# Mutating a minibinder against a Salisediminibacterium zinc-binding domain-containing protein

The target was a zinc-binding domain-containing protein from Salisediminibacterium.

Target sequence: MGSGMSLHCRVCGYHRMVMSGIGMSHYSFENCLESCVPAVRKKIRKIVKHKVHDYTFEFRCYSCQSCGEIMDKPYLYIQYDDDQTYETRFRCTKCRSRRLLPIEEEVLSALPCPSCKEITLTEVGMMLWD

Starting binder: DPELEIIFFIMKMIIYEVGRKSDSPEGREEIRELIEIFKLLREKEGNPIIRSYLEQAIEVLREYLD

All structures and binding effects here were computed, not measured.

## 1. F9K+E63L

The predicted effect of F9K+E63L on binding was strongly negative, and no reliable complex emerged. In the binder's first helix, F9 had packed against target G4, M17, M19, M127 and W129; in its third, E63 had paired with target K73. Putting charge into a greasy patch and removing a salt bridge could each have hurt.

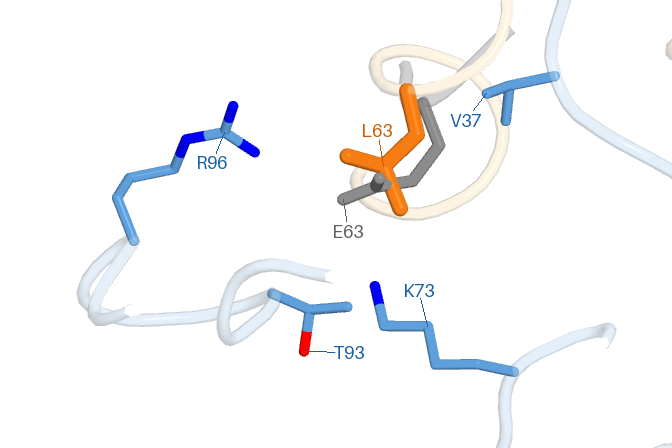
E63L laid onto the earlier pose near target V37, K73, T93 and R96, with the old side chain gray, the new one orange and target residues blue. Here and below, any dashes link polar atoms that lie close in one sampled model; the text goes by what most predictions agree on, which may be fewer bonds.

## 2. Y64F

Against the incumbent, still the starting design, Y64F was predicted to bind better and replaced it. The ring, near the end of helix 3, lost its hydrogen bond to the target S35 backbone but kept packing on S35, V37 and P38, so the hydroxyl seemed dispensable. Binder D66 also gained a salt bridge to target R96.

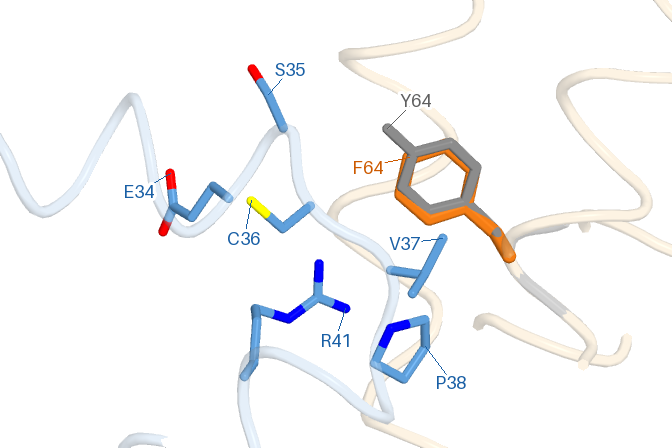
Y64F with target S35, V37, P38 and R41.

## 3. F8W

F8W brought no real change in predicted binding and was not kept. Either ring packed from helix 1 on target M17. Binder E5 lost its hydrogen bonds to target S6 and H15, perhaps offset by new packing elsewhere.

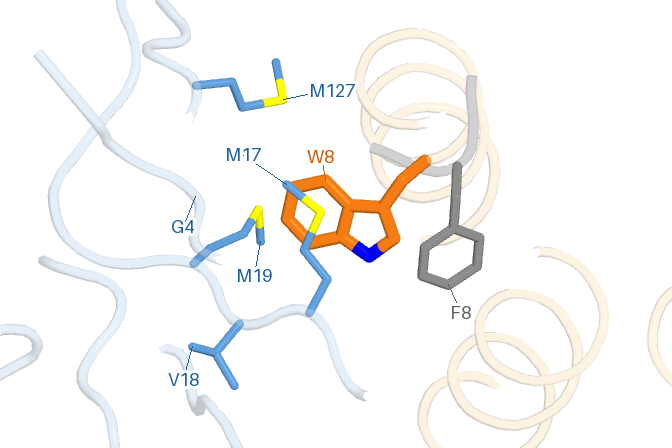
F8W with target G4, M17, M19 and M127.

## 4. K12G

The modelled effect of K12G was strongly negative. From helix 1, K12 had packed on target M19, hydrogen-bonded to the M17 backbone and formed a salt bridge with D72. Glycine held no lasting contact, and the binder shifted. Lysine's long aliphatic stem and charged tip probably both mattered, though glycine may also have weakened the helix.

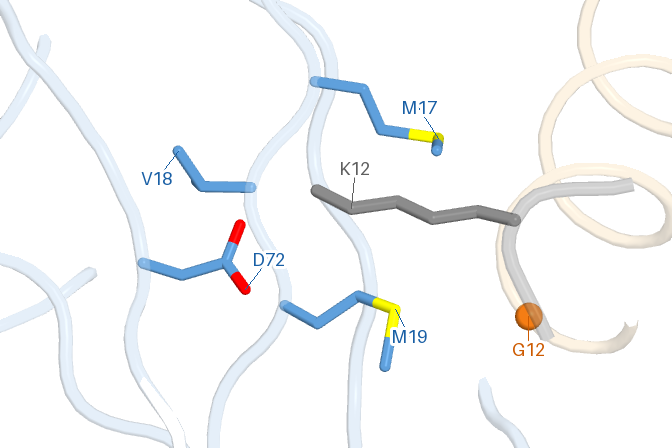
K12G with target M17, V18, M19 and D72.

## 5. E5Y+F9V

Relative to the incumbent, E5Y+F9V was predicted to bind worse. Tyrosine traded glutamate's hydrogen bonds to target S6 and H15 for packing on S6, V124 and G125, with backbone hydrogen bonds to the latter two. Valine still touched target M17, M127 and W129 but no longer reached G4 or M19. An underfilled patch is plausible, although neither substitution was tested alone.

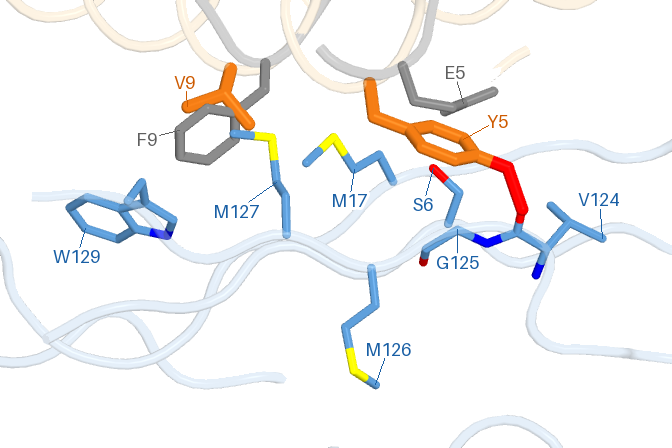
E5Y+F9V with target S6, M17, V124, G125, M127 and W129.

## 6. M13R+E63I

The outcome of M13R+E63I was a large predicted loss of binding, with no dependable pose. Arginine brought charge to a helix 1 site that had packed on target M19 and W129, while isoleucine could not maintain the salt bridge to target K73. Either might have been responsible.

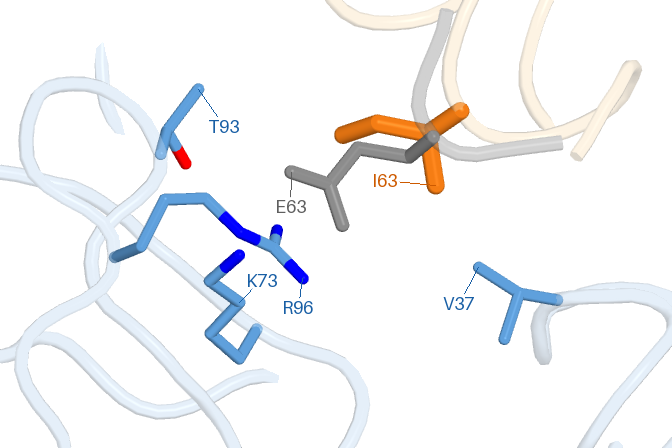
E63I with target V37, K73, T93 and R96.

## 7. R20K+R28Q

The computed effect of R20K+R28Q was positive, and this mutant became the incumbent. Lysine, in helix 1, preserved arginine's packing and salt bridge with target E34; position 28, in helix 2, only grazed target P38 before and after. Target R41 gained a backbone hydrogen bond from binder G19 and packing from D23, while binder D66 lost target R96. Closer engagement of R41 may have helped, but neither substitution can be credited individually.

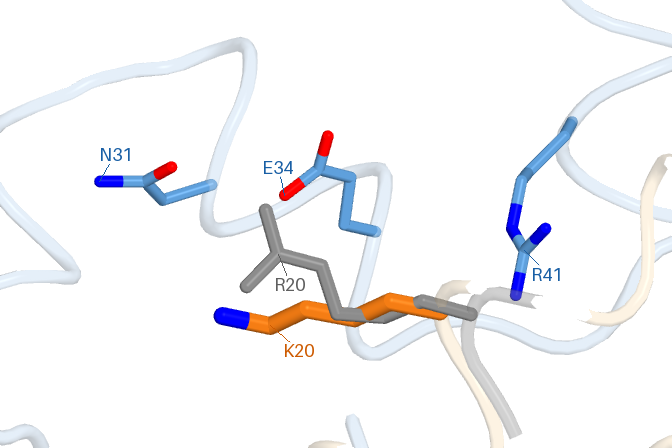
R20K with target N31, E34 and R41.

## 8. K20H+S52L+Q56W+E63I

Compared with the incumbent, K20H+S52L+Q56W+E63I was predicted to bind far worse and could not be placed reliably. In helix 3, S52 had hydrogen-bonded to the target H15 backbone, and Q56 to that of H15 and M17. K20 had paired with target E34, and E63 by now with both K73 and R96. Larger or less charged replacements probably disrupted several of these polar contacts together.

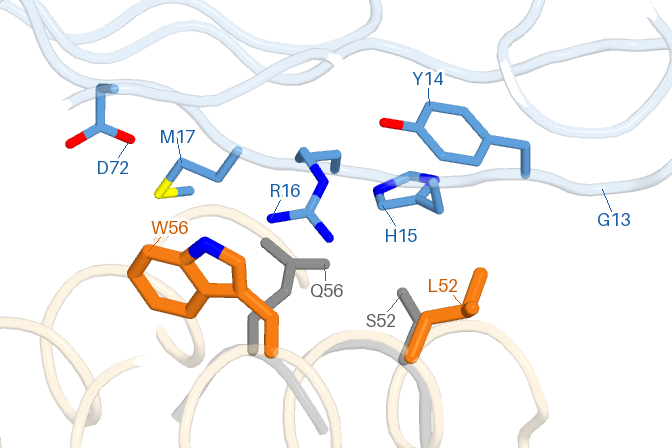
Q56W and S52L laid onto the earlier pose near target H15, R16, M17 and D72.

## 9. D23E+Q28M+Q56N+E63K

D23E+Q28M+Q56N+E63K gave a large loss in predicted binding and no credible complex. E63K put positive charge where target K73 and R96 had met an acid, making repulsion a natural suspect. However, Q56N also shortened a backbone-binding side chain, and D23E lengthened the loop acid paired with target R41 and R45. Q28 had made little contact.

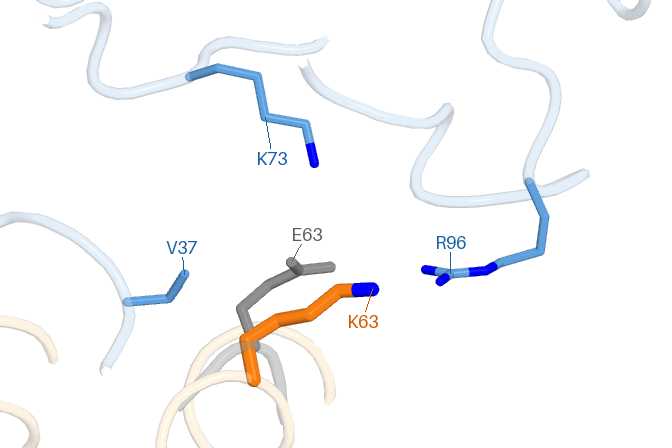
E63K with target V37, K73 and R96.

## 10. F8Y

The predicted effect of F8Y was strongly negative. The ring moved from target M17 to M127, the pose shifted, and binder E5 lost its hydrogen bonds to target S6 and H15. F8W had lost those bonds without penalty, so they do not readily explain so large a drop.

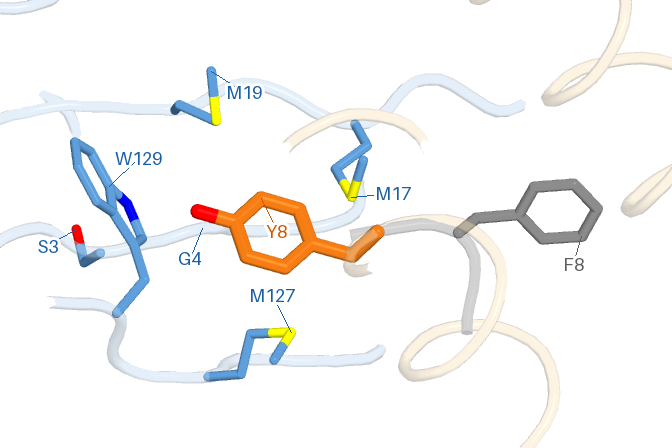
F8Y with target G4, M17, M19, M127 and W129.

## 11. F9L+Y16L+E63R+F64H

Set against the incumbent, F9L+Y16L+E63R+F64H was predicted to bind far worse. In a shifted pose, L9 had no persistent contact, and L16, in helix 1, lost tyrosine's packing on target M19 and F59. H64 retained only target P38, while R63 sat near the like charge of target K73. Lost aromatic packing and repulsion probably compounded each other.

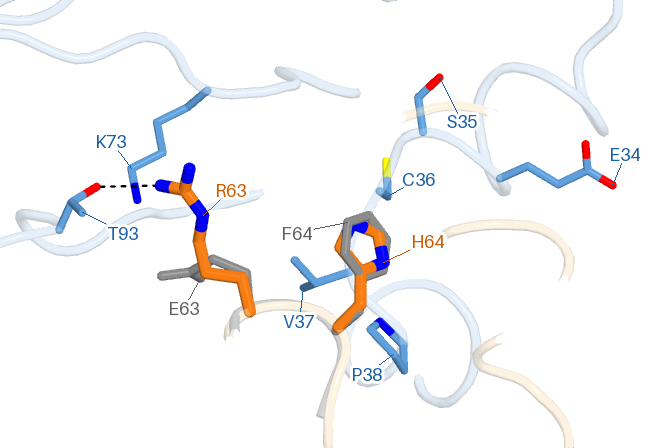
F64H and E63R with target S35, V37, P38 and K73.

## 12. S22A

The outcome of S22A was essentially unchanged predicted binding, and the incumbent stayed. This loop residue exchanged a hydrogen bond to target R41 for packing on P38. The binder's K20 backbone picked up R41, possibly compensating.

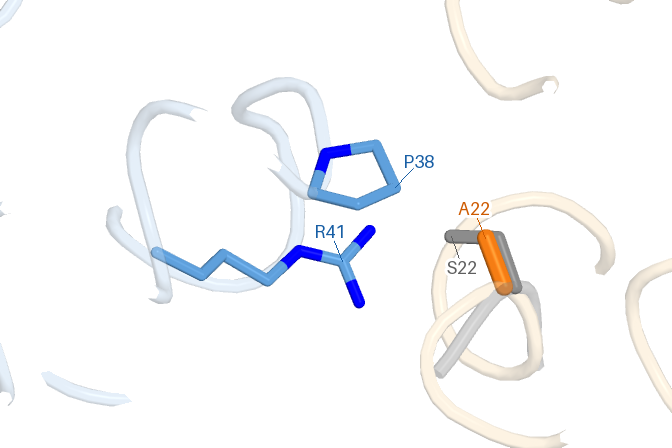
S22A with target P38 and R41.

## 13. E5V+Y16F+I49R+E63W

The computed effect of E5V+Y16F+I49R+E63W was strongly negative, leaving no trustworthy pose. Valine could not supply E5's hydrogen bonds, nor tryptophan E63's salt bridges. Arginine replaced a helix 3 isoleucine that had packed on target H15. Y16F kept the ring that had contacted target M19 and F59, but its own effect could not be separated.

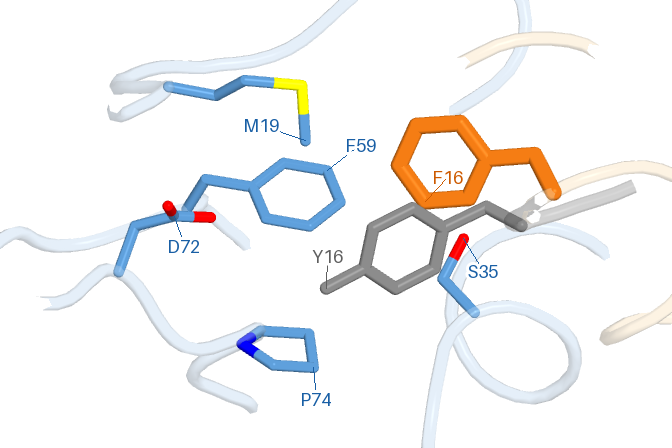
Y16F laid onto the earlier pose near target M19, S35, F59 and D72.

## 14. S52I

Beside the incumbent, S52I was predicted to bind far worse. Isoleucine packed on target H15 in place of serine's hydrogen bond to its backbone, and binder I6 lost contact with target M127. Leaving a backbone group unpaired can be costly, but these modest changes did not clearly account for the size of the loss.

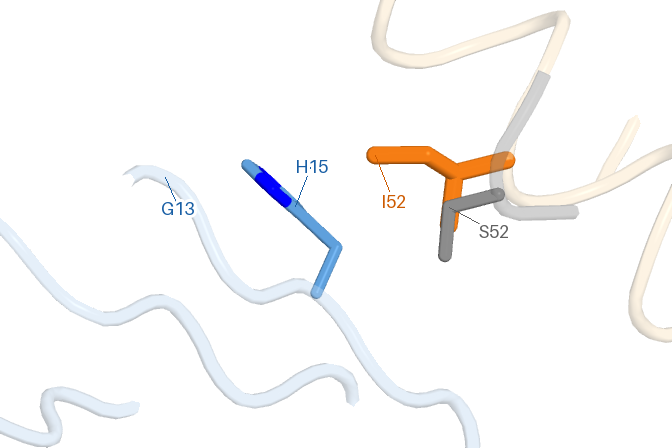
S52I with target G13 and H15.

## 15. E5M+F8Y+G19A+D66E

E5M+F8Y+G19A+D66E produced a predicted gain in binding and became the incumbent. Binder M5 replaced glutamate's hydrogen bonds with broad packing on target M5, S6, M17, G125, M126 and M127, a surface suited to a flexible, nonpolar side chain. Terminal E66 packed on target P38, which aspartate had only brushed, and formed a salt bridge with K42.

A19 kept the backbone hydrogen bond to target R41 and may have steadied helix 1. Y8 stayed on target M17, unlike in mutant 10, suggesting that its effect depended on its neighbors. No single substitution can claim the gain.

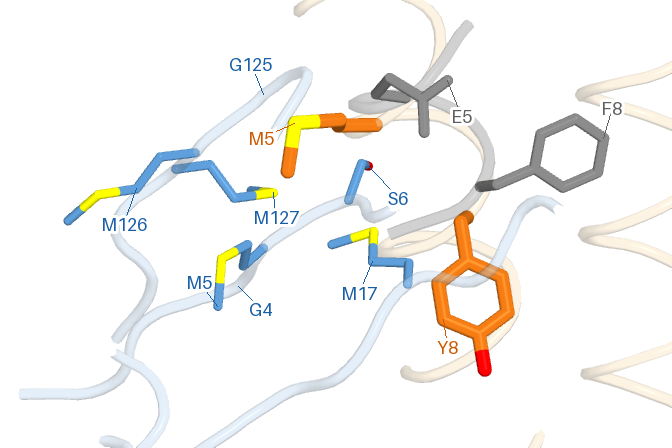
E5M and F8Y with target M5, S6, M17, G125, M126 and M127.

## 16. S24E+S52I

The predicted effect of S24E+S52I was neutral, and it was not carried forward. Loop position 24 made no sustained contact with either side chain. I52 again swapped the backbone hydrogen bond for packing on target H15, this time without an overall penalty. The newer background or E24 may have compensated; the contacts did not say which.

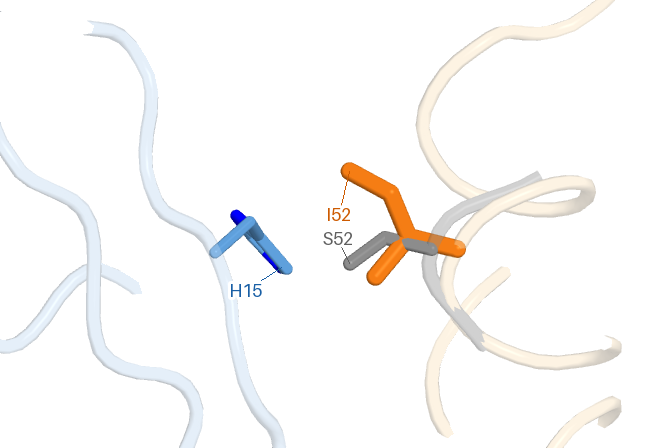
S52I with target H15.

## 17. A19M+D23K+E59R+E66D

Against the incumbent, A19M+D23K+E59R+E66D was predicted to bind far worse, with no convincing pose. D23K reversed the charge facing target R41 and R45, and E59R, in helix 3, did the same opposite target R16. E66D shortened the reach toward target K42, while A19M added bulk near R41. Repulsion seemed likely, though no substitution was isolated.

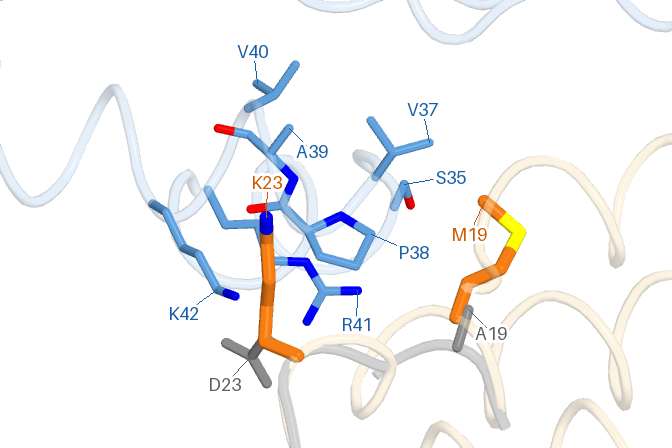
D23K and A19M laid onto the earlier pose near target P38, R41 and K42.

## What the predictions favored

The best design was mutant 15, carrying E5M+F8Y+G19A+R20K+R28Q+Y64F+D66E. It had a confidently modelled interface and was predicted to bind far better than the start.

Final binder: DPELMIIYFIMKMIIYEVAKKSDSPEGQEEIRELIEIFKLLREKEGNPIIRSYLEQAIEVLREFLE

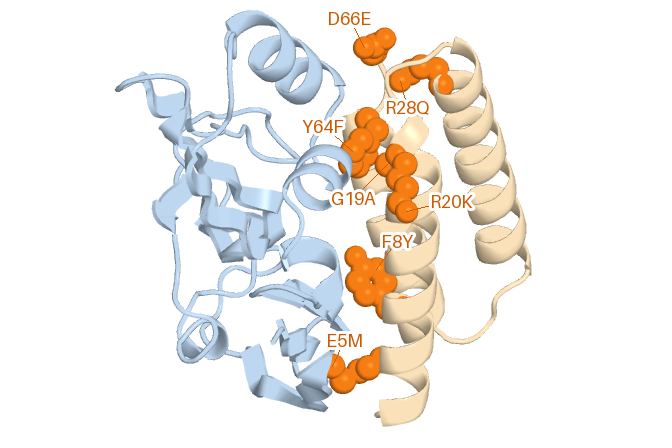
The whole final complex, with the target pale blue, the binder pale orange and side chains that differ from the start as orange spheres.

The predictions favored nonpolar packing from helix 1 against the target's methionine-rich strands: methionine at binder position 5, phenylalanine at 9 and aromatic rings at 8 and 16. Binder K12 bridged that surface and target D72. From helix 3, F64 covered target S35 to V37 without needing a hydroxyl, while I49, S52, Y53 and Q56 met the strand from target H15 to M17 through packing and hydrogen bonds.

Around this core, the models favored acids opposite the target's basic residues: binder D23 for R41 and R45, E59 for R16, E63 for K73 and R96, and E66 for K42. Every mutant that replaced E63 fared far worse, though each carried other substitutions.

The predictions argued against stripping the side chain from position 12 and, less directly, against shrinking F9, putting charge at 9 or 13, or reversing those acids. Position 22 tolerated alanine, whereas tyrosine at 8 and isoleucine at 52 were acceptable only alongside other substitutions.